Scientist: The target is a DUF2344 domain-containing protein from Planctomycetia: MFGDKLRFRFAKTGTLRLLSHHDLMRCLERMLRRAALPFKSTAGFHPGPRVVFALSLPLGVEGLDEVVEIEFLKELDAAETLAALRAQAPLGLDFTRVSVVPMRATGTPRRIAYRLPVPDDRADALRERCDEVMAQDKVWVERLRPNPKRLNIRPYLRTVTVAEGHLVLDLWVTGTGTARADELLKLLNATDLVEAGAVVARTTVELRDEVDRTTTDPADVPPDGPADALPLDPATVATLTQSHKEDDSPAPALGPVVE

The starting binder is a nanobody, numbered sequentially along its chain: QVQLVETGGGLVQPGGSLRLSCTASGFHFGFAYMNWVRQAPGKGLEWLSSISDEEGYTLYADSVKGRFTISRDNAKNTLYLQMNSLQPDDTAVYFCAKSEGFSGGGDFDYWGQGTQVTVSS

All structures and binding effects here are predicted from modelled interfaces, not measured.

Would the binder bind better or worse after F102S?

Colleague: Better, by prediction. In CDR3, Phe102 only grazes the target's His21 and Met25. Ser102 lies against target Phe53 and hydrogen-bonds to its backbone, while its own backbone bonds to His21 and Val51. A small side chain probably lets the loop reach this target strand. This design becomes the template for further changes.

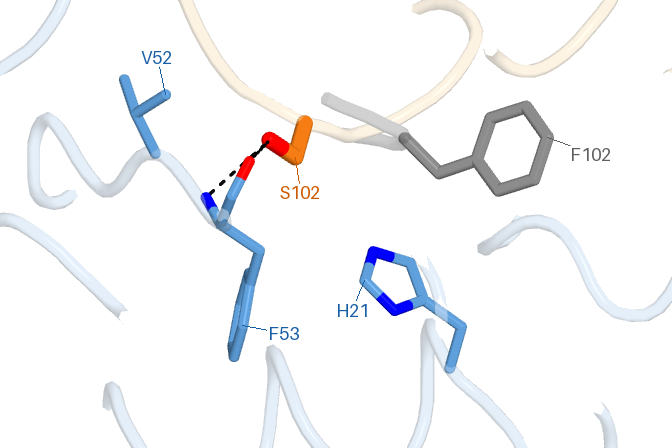
F102S, with the old side chain gray, the new one orange, and target His21, Val52 and Phe53 blue. Only one of the repeated predictions is pictured each time, with dashes for its possible hydrogen bonds; the text follows the consensus of the predictions, so the two can differ.

Scientist: How would binding shift if the template took on E55D and D109Y?

Colleague: It would probably weaken greatly. Binder Glu55 and Asp109 form salt bridges with target Arg145 and Arg50, respectively. Shortening one acid and removing the other could disrupt both, but the design has no reliable modelled placement to show this.

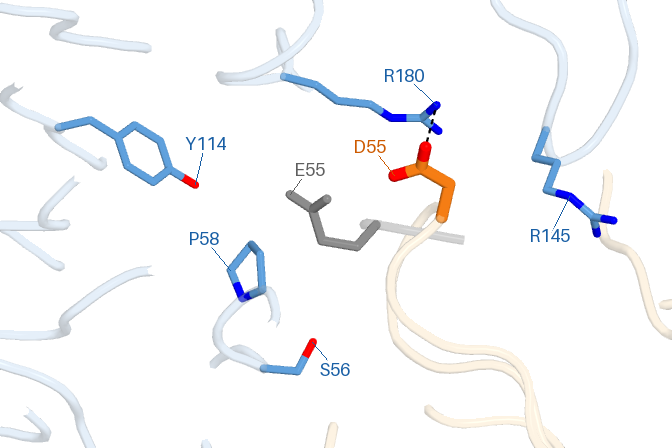
E55D, with target Ser56, Pro58, Arg145 and Arg180.

Scientist: Does a design with D53N and F108L gain or lose affinity?

Colleague: It loses a great deal of predicted affinity and cannot be placed with confidence. Binder Asp53 hydrogen-bonds to the backbone and side chain of target Ser56, while Phe108 touches target Leu254. Asparagine turns an acceptor into a donor, which may spoil that bonding, though neither change is isolated.

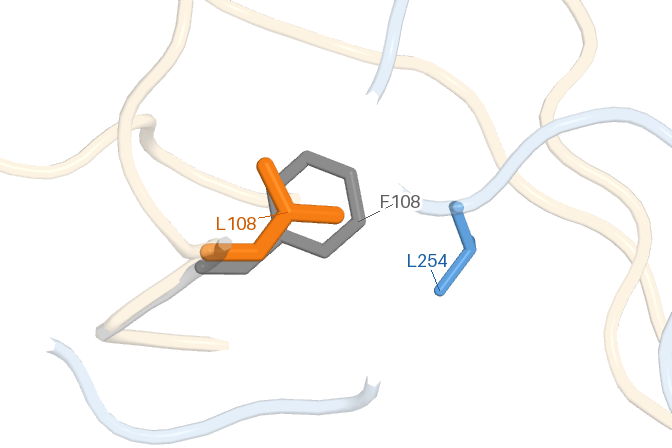
F108L overlaid on the template's pose, with target Leu254.

Scientist: True or false: F31Y, T58R and S102D together would outperform the template.

Colleague: False, they are predicted to underperform badly, leaving the binding position uncertain. Binder Phe31 nestles among target Leu55, Thr108, Pro109 and Val173 to Gly175, where an added hydroxyl may fit poorly. Asp102 could bring charge against the target's backbone, and Arg58 replaces a threonine that just brushes target Asp247. Any of them could be responsible.

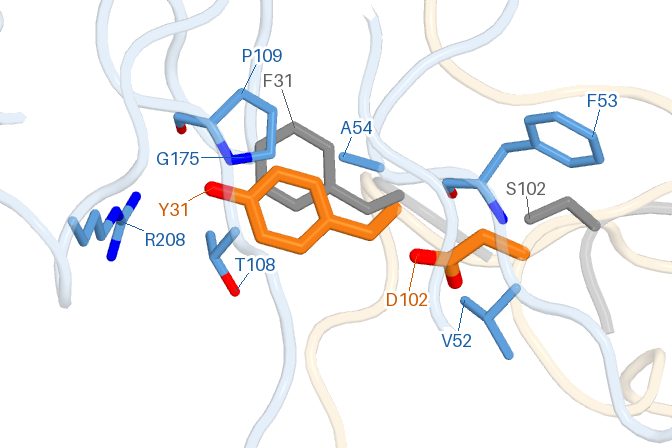
F31Y and S102D overlaid on the template's pose, with target Val52, Phe53, Thr108 and Pro109.

Scientist: Suppose Y33N is introduced. What happens to binding?

Colleague: It probably weakens. Tyr33 in CDR1 rests against target His21, whereas Asn33 meets target Leu254. The binder shifts, and its Ser102 loses the bond to target Phe53, suggesting that the ring helps hold CDR3 in place.

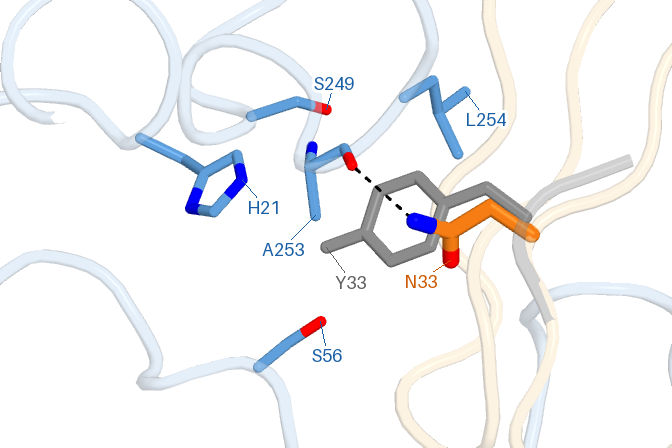
Y33N, with target His21, Ser56 and Leu254.

Scientist: What is the net effect of E54I with Y57K?

Colleague: A large predicted gain. In CDR2, Ile54 gives up glutamate's salt bridge to target Arg143, keeps contact with Gly177, Thr178 and Arg180, and adds Leu55. Lys57 stays beside target Asp247 but loses tyrosine's contact with Arg145. Binder Glu55 also loses its bonds to Arg145, while Arg72 gains a backbone bond to target Pro146. Hydrophobic packing at 54 may outweigh the losses, though the two changes cannot be separated. Both enter the template.

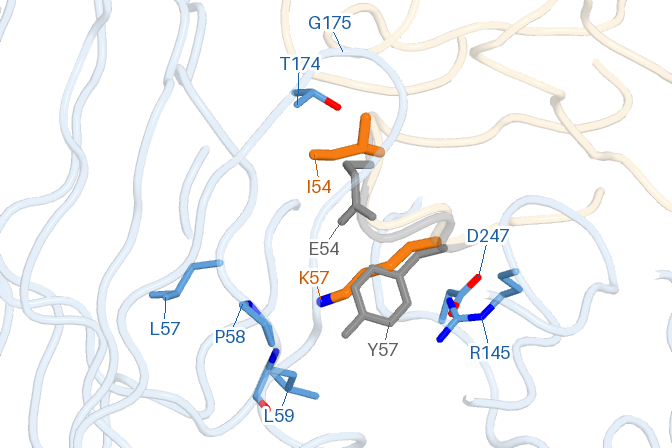
E54I and Y57K, with target Pro58, Arg145, Gly175 and Asp247.

Scientist: Would it bind better or worse after F31S, G56A and S102T?

Colleague: Far worse, apparently, with no dependable complex predicted. Ser31 discards the binder's well-embedded ring. Ala56 adds a methyl where glycine skims target Arg145, Pro146 and Arg180, and Thr102 adds one where serine fits against target Val52 and Phe53. Lost packing and crowding are both plausible.

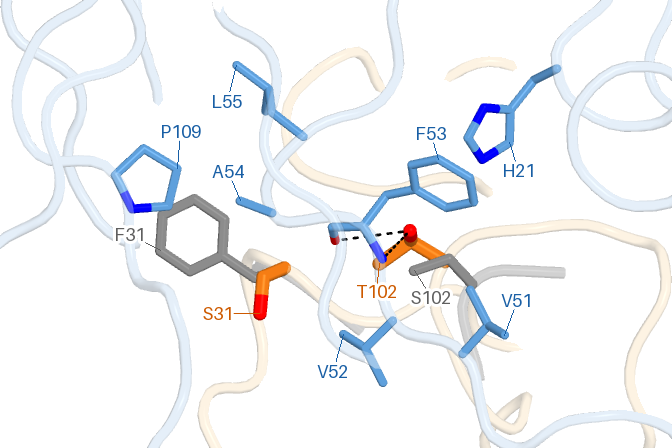
S102T and F31S, with target His21, Val52, Phe53 and Pro109.

Scientist: How would binding shift with S102Y alone?

Colleague: It would likely weaken sharply. Tyr102 lies against target His21, His22 and Met25, abandoning serine's hydrogen bonds. Binder Glu100 also loses target Thr42, Ala43 and Arg50, although Gly105 gains a backbone bond to target His46. Like the original phenylalanine, tyrosine seems too bulky to settle against the strand.

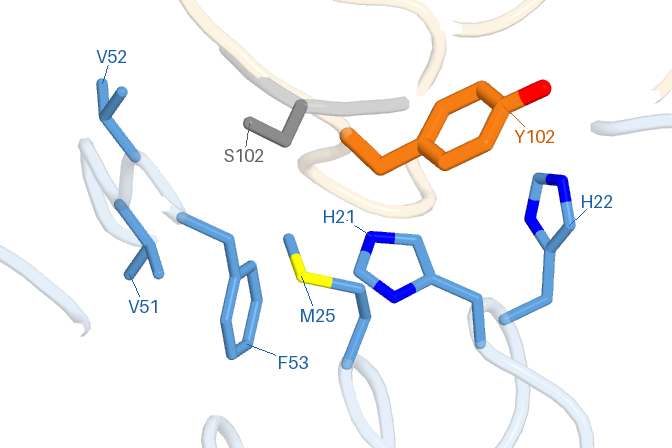
S102Y, with target His21, His22, Met25 and Phe53.

Scientist: Does K57P gain or lose affinity?

Colleague: It loses heavily in the prediction. Lysine's contact with target Asp247 disappears, and proline scarcely reaches target Ser56. The binder moves, separating its His28, Ser71 and Arg72 from their interactions with target Thr106, Asn147 and Pro146. Proline's constrained backbone may distort CDR2.

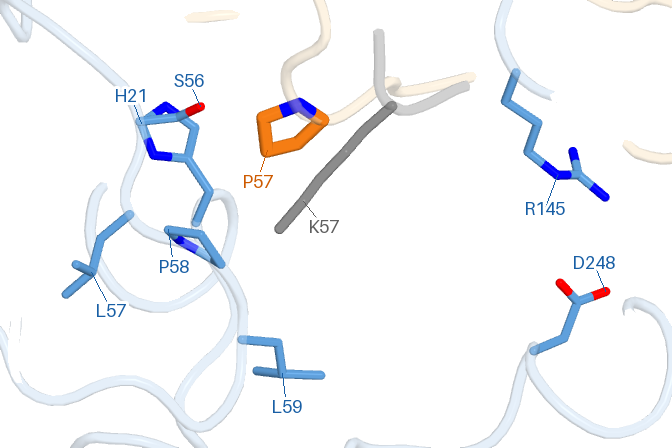
K57P, with target Ser56, Pro58 and Arg145.

Scientist: True or false: I54E with G105P would beat the template.

Colleague: False, it is expected to fall far short, and its placement is unreliable. Glu54 removes the isoleucine that contacts target Leu55, while Pro105 stiffens CDR3 where glycine lightly meets target Ala253. Earlier designs dock with Glu54, which casts suspicion on proline without isolating it.

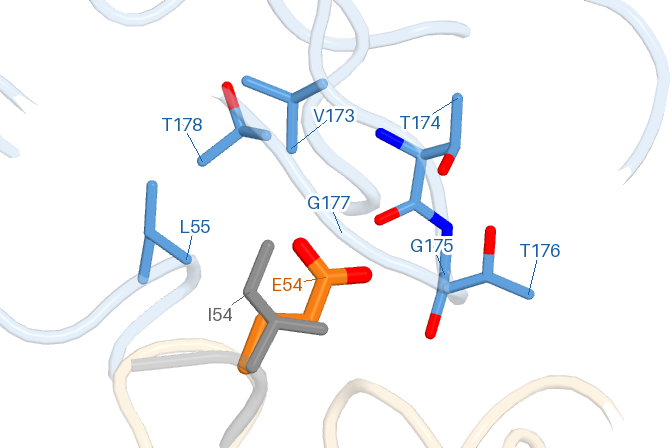
I54E overlaid on the template's pose, with target Leu55, Gly177 and Thr178.

Scientist: Suppose M34F, D53N and K57Y go in together. What happens?

Colleague: Binding probably weakens a lot. Binder position 34 makes no lasting contact either way. Asn53 bonds to the backbone of target Ala54 in place of Ser56, and position 57 trades target Asp247 for Pro252. The binder shifts, gaining some contacts, but its Phe31 loses target Leu55 and Val173. Both designs containing D53N fare poorly, hinting that the Ser56 bonds matter.

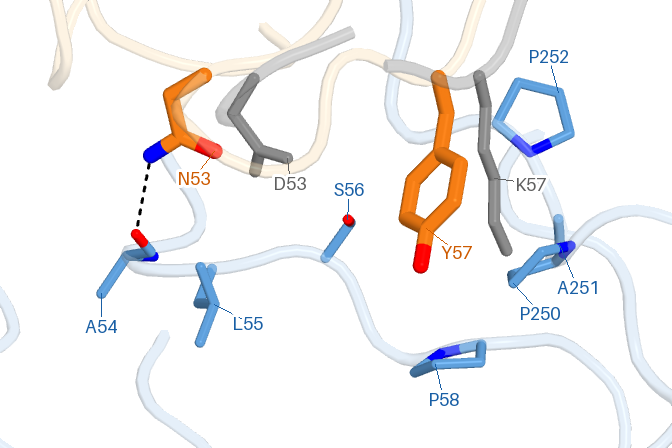
K57Y and D53N, with target Ala54, Ser56 and Pro252.

Scientist: What is the net effect of S52Y?

Colleague: A large loss in predicted binding. Binder Ser52 sits just within reach of target Ser56, whereas Tyr52 extends to target His21. The binder is displaced: its Phe31 and Ile54 lose target Leu55, and His28 loses target Thr106. A new backbone bond from Gly105 to target His46 seems poor compensation for accommodating the ring.

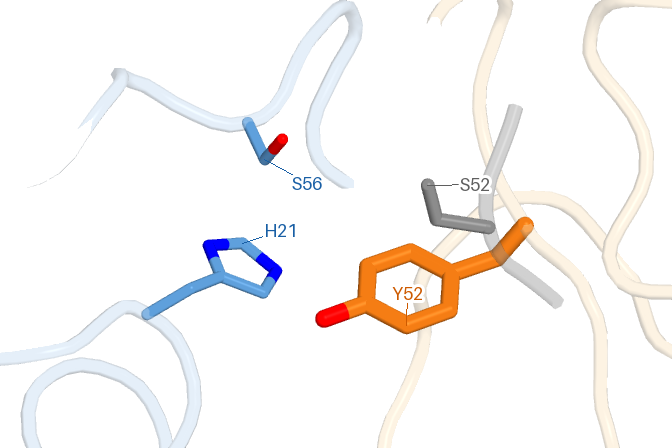
S52Y, with target His21 and Ser56.

Scientist: Would it bind better or worse after S50T, K57Y and F108L?

Colleague: Better, according to the prediction. Thr50 reaches target Leu254, where serine has no stable contact. Tyr57 exchanges target Asp247 for Ser56, Arg145, Ala251 and Pro252, while position 108 has no steady partner before or after. Binder Tyr33 gains a hydrogen bond to target Ser56 and Glu55 regains one to Arg145, though Arg72 loses target Pro146 and Glu100 loses a salt bridge to target Arg50. Broader packing may explain the gain, but K57Y and F108L also occur in poor designs, so no single change earns the credit. All three join the template.

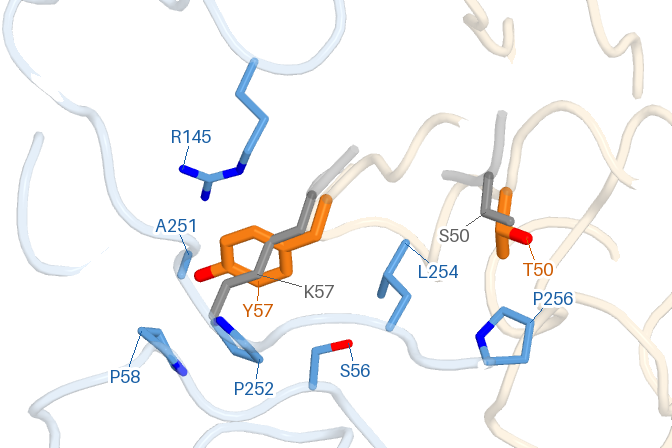
K57Y and S50T, with target Ser56, Arg145, Pro252 and Leu254.

Scientist: How would binding shift with F31W, S102Y and G106W?

Colleague: It would likely weaken severely. The binder repositions, Trp31 loses target Val173, and Tyr102 touches only target His21, without serine's hydrogen bonds. Trp106 contacts target Phe45, His46, Leu254 and Gly255 but forfeits glycine's backbone bond to Phe45. S102Y is damaging alone, so it may account for much of this.

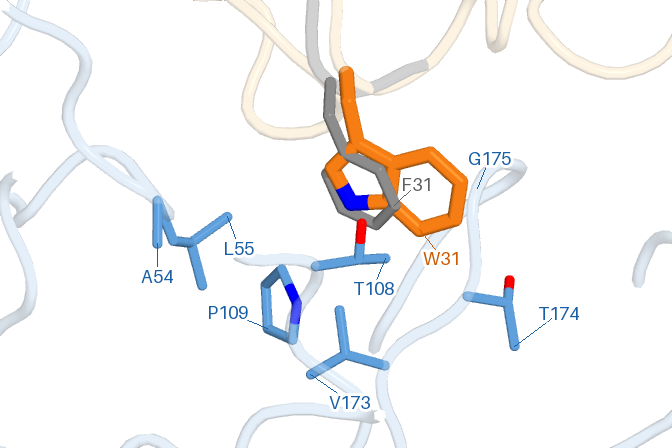
F31W, with target Thr108, Pro109, Val173 and Gly175.

Scientist: Does Y33N with G104V gain or lose affinity?

Colleague: It loses predicted affinity. Asn33 gives up tyrosine's hydrogen bond to target Ser56 and contact with Leu254. Val104 loses glycine's backbone bond to Leu254 and merely brushes that region. Y33N alone is unfavorable on an earlier template, so valine's share is unclear.

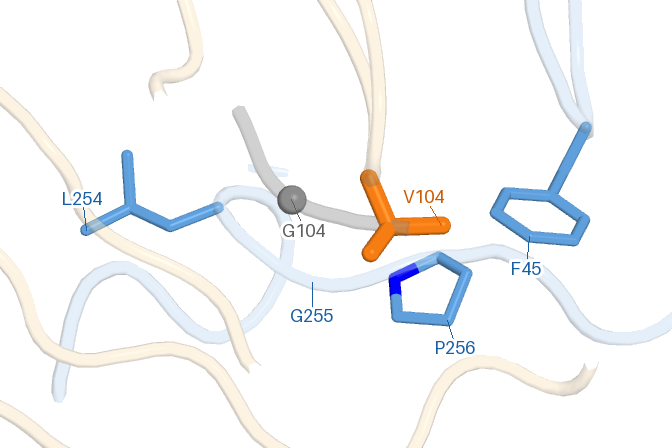
G104V, with target Phe45, Leu254, Gly255 and Pro256.

Scientist: Which design is best overall?

Colleague: The current template, predicted to bind far better than the start. It carries S50T, E54I, F102S and F108L, with position 57 back to tyrosine: QVQLVETGGGLVQPGGSLRLSCTASGFHFGFAYMNWVRQAPGKGLEWLSTISDIEGYTLYADSVKGRFTISRDNAKNTLYLQMNSLQPDDTAVYFCAKSEGSSGGGDLDYWGQGTQVTVSS

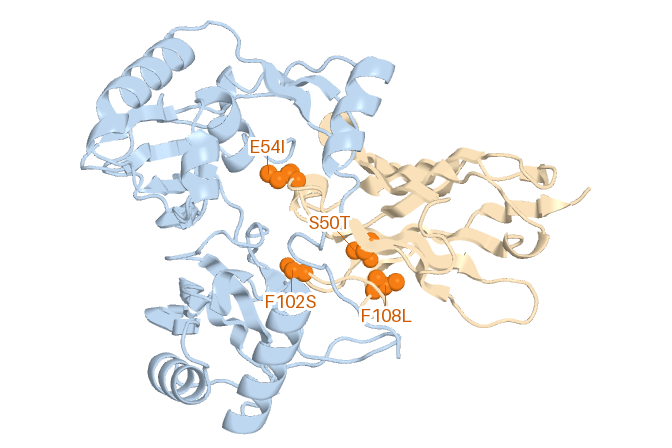
The final complex, with the target pale blue, the binder pale orange and side chains that differ from the start as orange spheres.

Scientist: What does this target want from a binder?

Colleague: The predictions most clearly favor a small serine at binder position 102, letting CDR3 hydrogen-bond along the target's Val51 to Phe53 strand. In CDR1 they favor Tyr33, and apparently Phe31 against the target patch around Pro109 and Val173.

Evidence from combined changes is less certain. It supports hydrophobic Ile54 beside target Leu55, Asp53 bonding to target Ser56, and acidic Glu55 and Asp109 facing the target's arginines. It also supports Thr50 and Tyr57 against the target's Ala251 to Leu254 stretch, and glycines at 104 and 106 for close backbone bonding.

The predictions disfavor aromatic rings at binder position 102, tyrosine at 52, asparagine at 33 and proline at 57. New side-chain contacts seem to help little when they push the loops away from their existing partners.